# Reading a nanobody interface with a CULT domain protein

The starting design is a 125-residue nanobody (VHH) that sets its three CDR loops against a CULT domain-containing protein from a Deltaproteobacteria bacterium. All structures here are computed rather than measured, as is every verdict on whether a mutation strengthens, weakens or preserves binding.

Target sequence: MLREDAQQAGGATRADADPVWRCASCGAEVARARDRIPLDGAATRAFVNPEGIEYVVAGFSEAAGCSEVSDPSPYWSWFPGCSWQVSLCRSCSAHLGWRFSGAARFYGLIVDRLTAP

Starting nanobody: QVQLQESGGGLVQPGGSLRLSCAASGLIVSTFPMGWFRQAPGKEREFVAMIGWSDSKTDYADSVKGRFTISRDNGKNTVYLQMDSLKPEDTAVYYCAADFHPFGSSSEEEAYQSWGQGTQVTVSS

Numbering runs sequentially along each chain, not by an antibody scheme. Mutations are always in the binder, and target residues are identified as such.

In the binder's CDR3, F100, H101, P102 and F103 lie across a surface rich in aromatic rings, including target W76, W78, W84 and W98. Binder E108, E110 and A111 gather around target Y75. From CDR1, F32 rests on target V86, L88 and H95, while W53 in CDR2 meets target E51 and I53.

Each mutant is built on the baseline, the best design so far, and compared with it.

## CDR3 and its neighbouring loops

What happens when CDR3 receives G104L and Q113Y?

Prediction: The mutant comes out behind. G104 only grazes target N49, and Q113 rests against target W84. Both replacements add bulk, which may crowd the loop, but the mutant has no reliable modelled placement, so neither can be singled out.

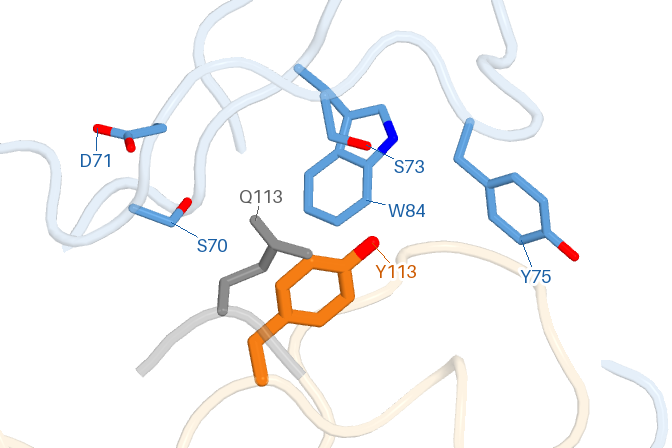
Q113Y near target S70, Y75 and W84, with the old side chain gray, the new one orange and target residues blue. Dashes in these pictures mark polar contacts in a single prediction; the text counts only contacts that most of the models share.

How does E108P, alone in CDR3, fare?

Prediction: It is predicted to be severely damaging. E108 lies against target Y75 and hydrogen-bonds to it, and the mutant finds no convincing position. Proline cannot make that side-chain bond, and its ring restricts the backbone, so it may also distort the loop.

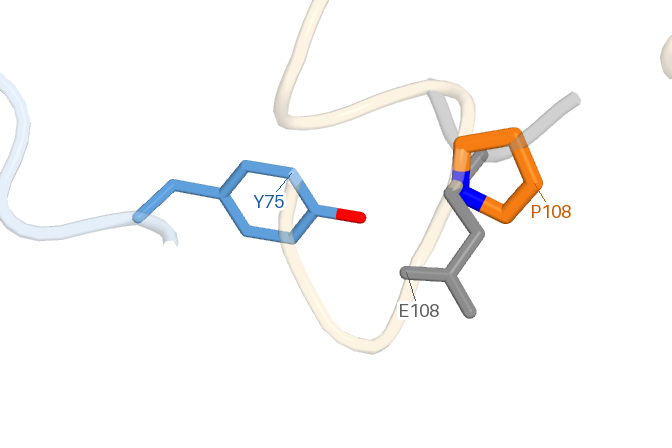
E108P laid onto the earlier design's pose, beside target Y75.

What follows from S30D in CDR1, W53A and S56D in CDR2, and S105F in CDR3?

Prediction: Predicted binding is weaker. S30 and S56 have no lasting contacts, but alanine removes the ring lying on target E51 and I53, and phenylalanine cannot keep S105's hydrogen bond to target E51. The mutant's placement is uncertain, leaving the cause unresolved.

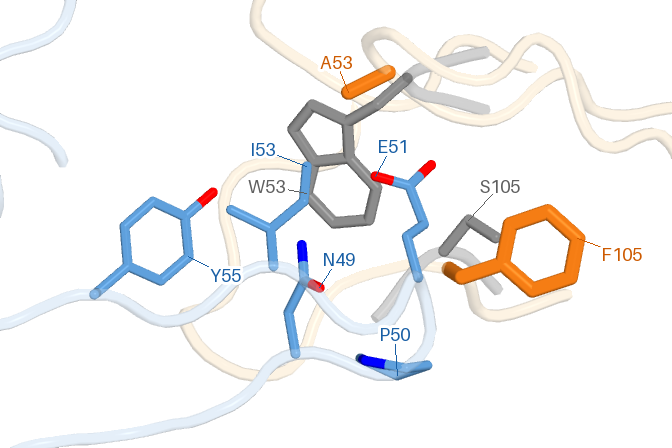
W53A and S105F near target N49, P50, E51, I53 and Y55.

Does S54T in CDR2 make a difference?

Prediction: It is predicted to be harmless, with no clear gain. Serine has no steady contact here, and threonine merely brushes target E51. The extra methyl group seems to have little to do, and the baseline keeps serine.

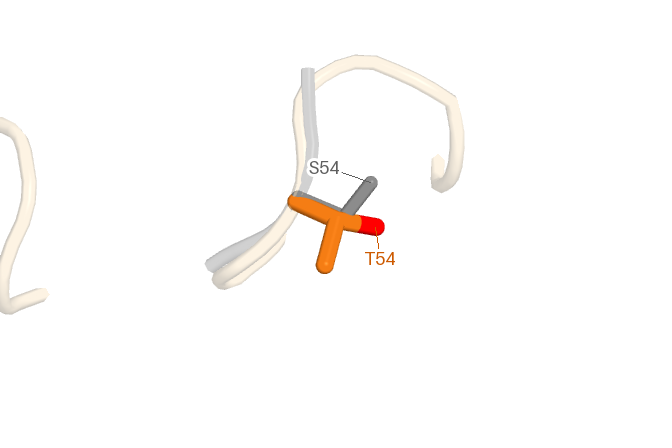
S54T, with no target residue close enough to be drawn.

How do T31I, W53F, P102D and F103T act together across the three loops?

Prediction: The modelled interface deteriorates sharply, and no dependable pose remains. In the baseline, T31 grazes target H95 and W53 meets target E51 and I53. P102 and F103 together cover target P50, W76, W78, W84 and W98. Placing a charge and a small polar group on that hydrophobic surface is a plausible cause, though no mutation is isolated.

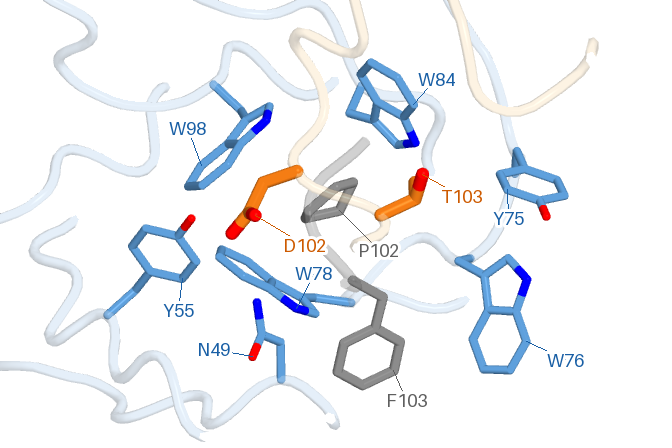
P102D and F103T laid onto the earlier design's pose, near target W76, W78, W84 and W98.

## The polar rim and the CDR3 tip

What is the effect of T31D in CDR1, W53I in CDR2, and G104E and S105H in CDR3?

Prediction: The mutant comes out far ahead and becomes the baseline. Where threonine only grazed target H95, D31 packs against it and accepts a hydrogen bond from its backbone. Binder I53 still touches target I53, and the backbones of binder residues 53 and 54 now bond to target E51, perhaps because a smaller side chain lets CDR2 settle closer. H101 also gains a bond to the backbone of target Y75.

E104 only skims target P50, H105 gives up serine's bond to target E51, and E108 leaves target Y75. The gain belongs to the combination.

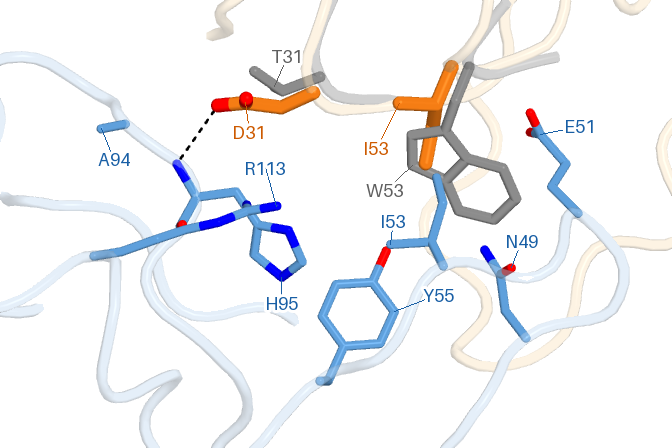
W53I and T31D near target E51, I53, A94, H95 and R113.

What does E104G, a return to the original CDR3 residue, do?

Prediction: The modelled interface improves, and this mutant becomes the baseline, retaining T31D, W53I and S105H. Either residue only skims target P50, but with glycine, binder E108 recovers its hydrogen bond to target Y75. Glutamate may have placed an unhelpful charge near target E51, or constrained the turn.

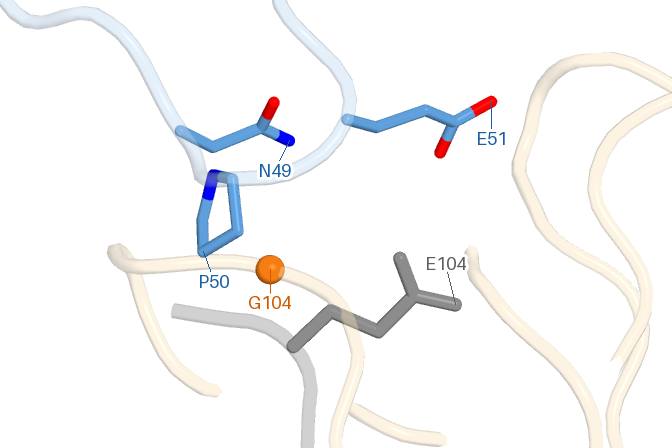
E104G near target N49, P50 and E51.

Where do G104V and E110I, both in CDR3, leave the design?

Prediction: The pair is predicted to be tolerated, but the baseline stands. V104 reaches target W76, which glycine did not pack against, and I110 adds that ring to its existing contact with target Y75. Meanwhile, F100 loses its backbone bond to target W98 and E108 its bond to target Y75. The extra hydrophobic packing may simply offset those losses.

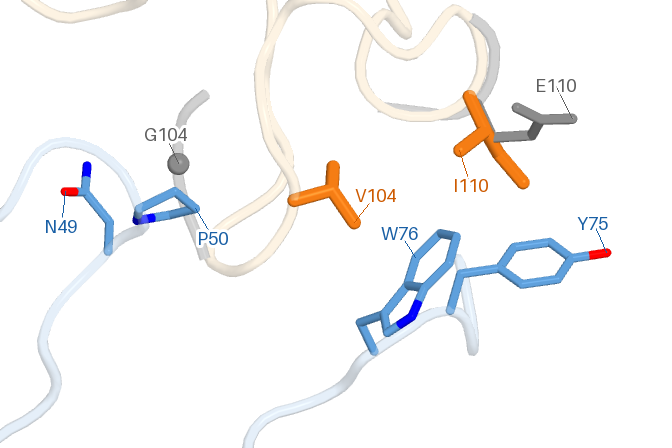
E110I and G104V near target N49, P50, Y75 and W76.

## The target's strand surface

What results from G26L in CDR1 with F100K, H101T and A111H in CDR3?

Prediction: Predicted binding is much weaker, with no trustworthy placement. G26 and A111 make only glancing contacts. F100, however, covers target V69, S70, W84 and V86, and H101 lies on target Y75 and W84. Exchanging those rings for a charged chain and a short polar group probably suits this largely nonpolar patch poorly.

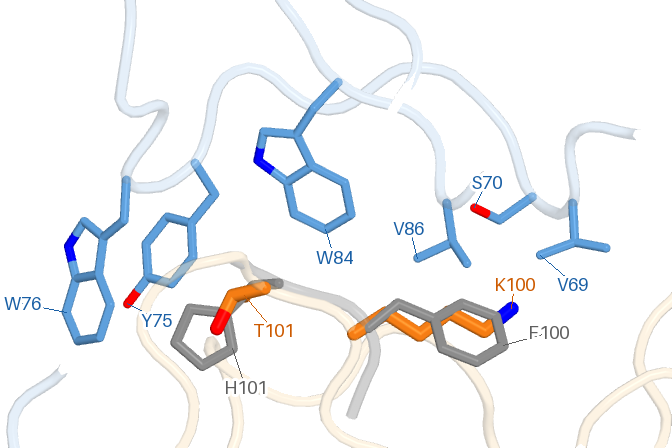
F100K and H101T near target V69, S70, Y75, W76, W84 and V86.

How does the design respond to I53T in CDR2 and F100V in CDR3?

Prediction: It falls far behind. V100 keeps the backbone bond to target W98 and touches target W84 and V86, but no longer reaches target V69 or S70. Binder residues 53 and 54 lose their backbone bonds to target E51, although K57 gains a bond to that residue's backbone. Both the reduced reach and the altered CDR2 contacts may contribute.

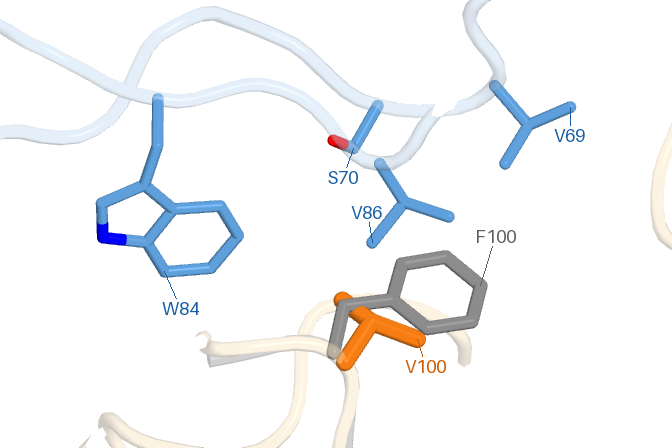
F100V near target V69, S70, W84 and V86.

What about F32S in CDR1 together with S54D in CDR2?

Prediction: The pair is predicted to be very harmful. Serine abandons F32's packing on target V86, L88 and H95, and binder I28 leaves target S93 and A94. Binder residues 53 and 54 lose their bonds to target E51, whose charge may repel D54. New contacts, including a D31 backbone bond to target R113, do not compensate.

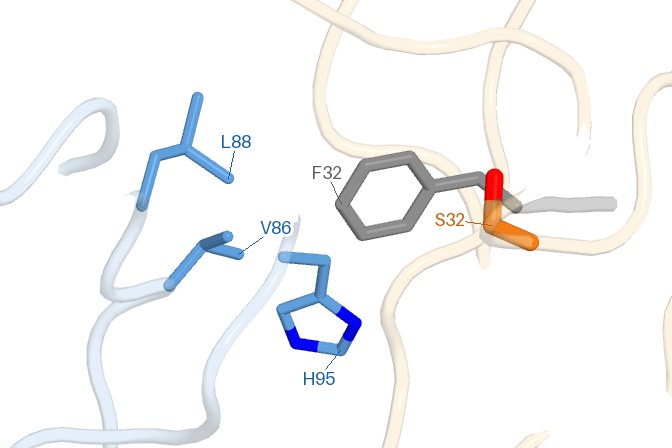
F32S near target V86, L88 and H95.

How does F32V in CDR1 fare alone?

Prediction: It comes out far behind. Valine touches target H95 but misses target V86 and L88. The CDR2 backbone bonds to target E51 disappear, as does F100's contact with target V69, while D31 gains a backbone bond to target R113. This single mutation suggests that hydrophobicity alone is insufficient: phenylalanine's reach may seat the whole binder.

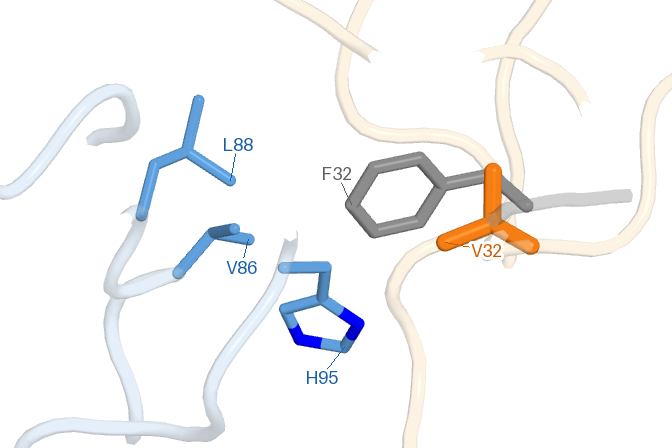
F32V near target V86, L88 and H95.

## The CDR2 turn and the aromatic cluster

What comes of S54G in CDR2 and P102W in CDR3?

Prediction: Predicted binding is weaker. G54 loses serine's backbone bond to target E51. W102 keeps contact with target W78 and reaches target N49, but leaves target W84 and W98. Neighbouring F100 loses its backbone bond to target W98, suggesting that the large ring displaces the loop, though either mutation could be responsible for the decline.

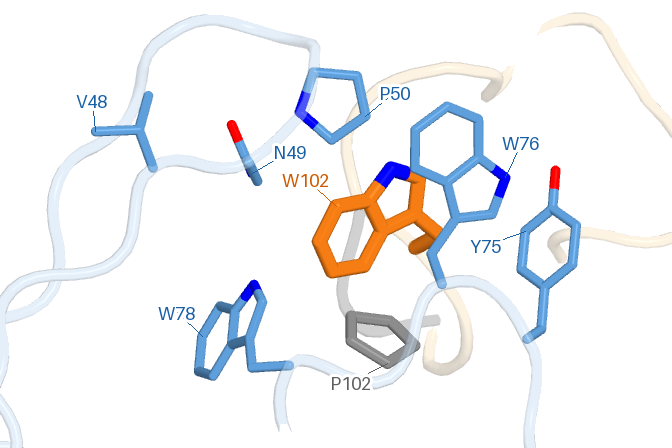
P102W near target N49, P50, W76 and W78, with the old binder laid onto the new pose.

How do F100Q and E110G in CDR3 compare with the baseline?

Prediction: The modelled interface deteriorates. Q100 retains target V86 and the backbone bond to target W98, but loses target V69, S70 and W84. G110 hardly meets target Y75, where glutamate packed. Both mutations reduce coverage of the target, which probably explains the result.

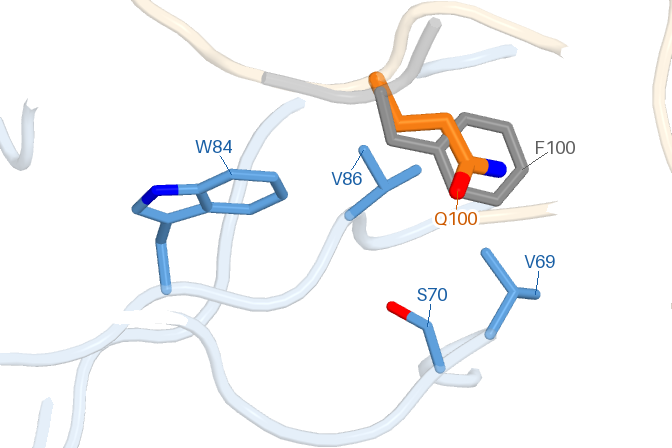
F100Q near target V69, S70, W84 and V86.

What does S54T in CDR2 do on the present baseline?

Prediction: It is again predicted to be tolerated, and serine stays. Threonine preserves the backbone bond to target E51, and binder Q113 picks up target S70. A small hydroxyl-bearing residue of either kind appears to fit.

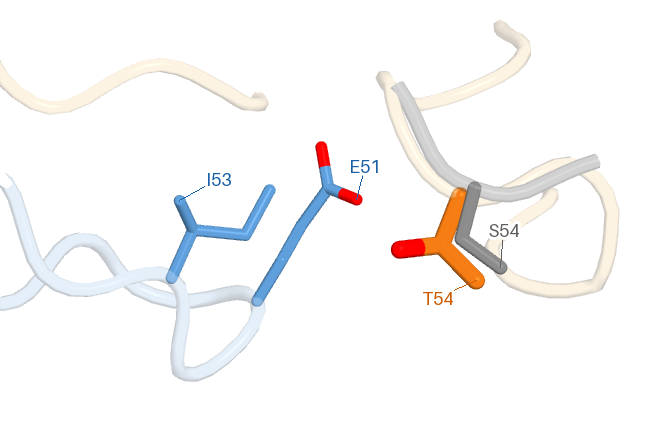
S54T near target E51 and I53.

What happens with D55G in CDR2 and P102G in CDR3?

Prediction: The pair is predicted to be advantageous, and both mutations enter the baseline. Binder position 55 has no steady contact before or after. G102 gives up proline's packing on target W78, W84 and W98, only brushing target N49 and P50. However, H101 moves from target Y75 onto target W78 and W98, and F103 reaches target F47. Glycine may give these neighbouring rings room to settle, although a contribution from D55G cannot be excluded.

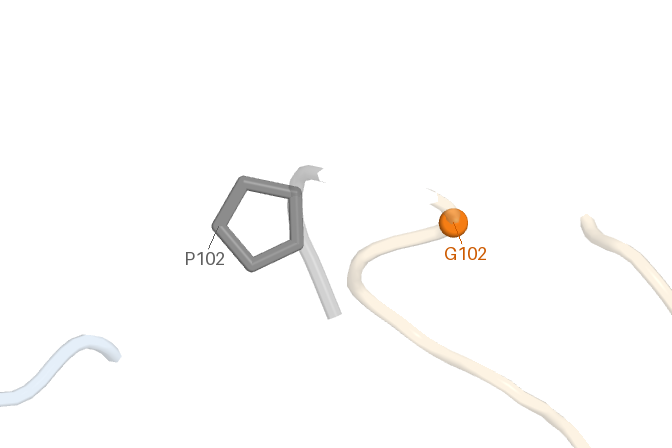
P102G with the old binder laid onto the new pose and no target residue close enough to be drawn.

What is the outcome of D31L and F32Y in CDR1, I53V in CDR2, and G104L in CDR3?

Prediction: The mutant comes out far behind, without a credible pose. Leucine cannot make D31's bond to the backbone of target H95, and tyrosine adds a hydroxyl where F32 meets target V86 and L88. Valine shortens the side chain touching target I53, while L104 adds bulk near target P50, Y75 and W76. Their separate effects are unknown.

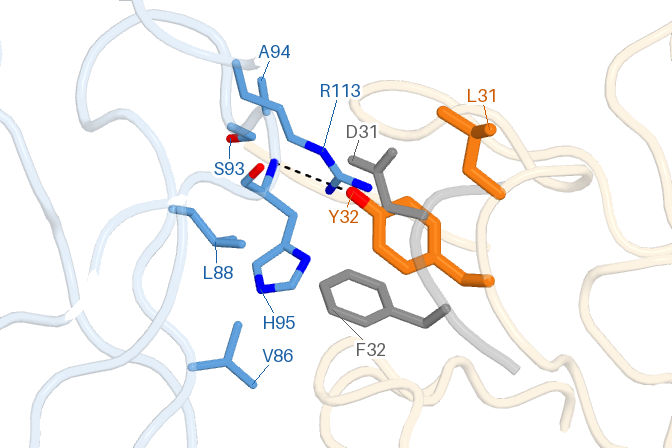
F32Y and D31L near target V86, L88, A94, H95 and R113.

## What this target asks of a binder

The best design overall carries T31D, W53I, D55G, P102G and S105H. Its modelled interface is confident, and its predicted binding is much stronger than the starting design's.

Final nanobody: QVQLQESGGGLVQPGGSLRLSCAASGLIVSDFPMGWFRQAPGKEREFVAMIGISGSKTDYADSVKGRFTISRDNGKNTVYLQMDSLKPEDTAVYYCAADFHGFGHSSEEEAYQSWGQGTQVTVSS

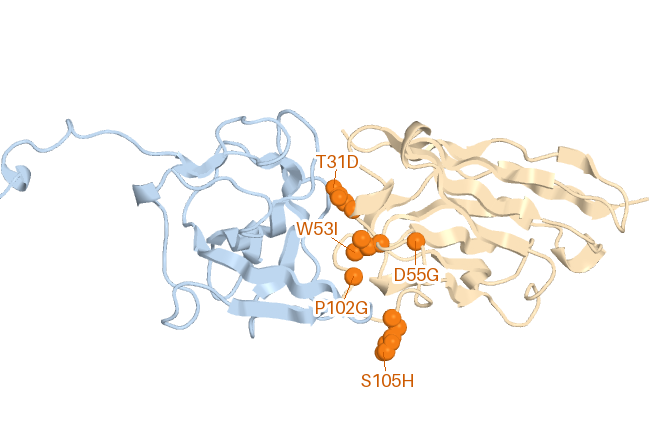
The whole final complex, with the target pale blue, the binder pale orange and side chains that differ from the start as orange spheres.

The predictions favor large hydrophobic rings at the centre. Binder F32, the best-supported case, covers target V86, L88 and H95. F100 spans target V69, S70, W84 and V86, with its backbone bonded to target W98. H101 sits among target W78, W84 and W98, while F103 meets target F47, V48, N49, Y55 and W78. The evidence for these CDR3 rings comes from combined mutations.

Around the rim, the predictions favor hydrogen bonding: aspartate at binder position 31 for the backbone of target H95, and isoleucine at 53 with serine or threonine at 54 for target E51. Binder H105 packs on target W76, and both its backbone and E108 bond to target Y75. Glycine suits binder positions 102 and 104, apparently by leaving the loop room to adjust.

The predictions argue against shrinking F32, putting proline at binder position 108 or placing glutamate at 104. Less directly, they discourage smaller or more polar replacements for the CDR3 rings, and tryptophan or aspartate at 102. Extra packing appears to offer little when it costs hydrogen bonds elsewhere.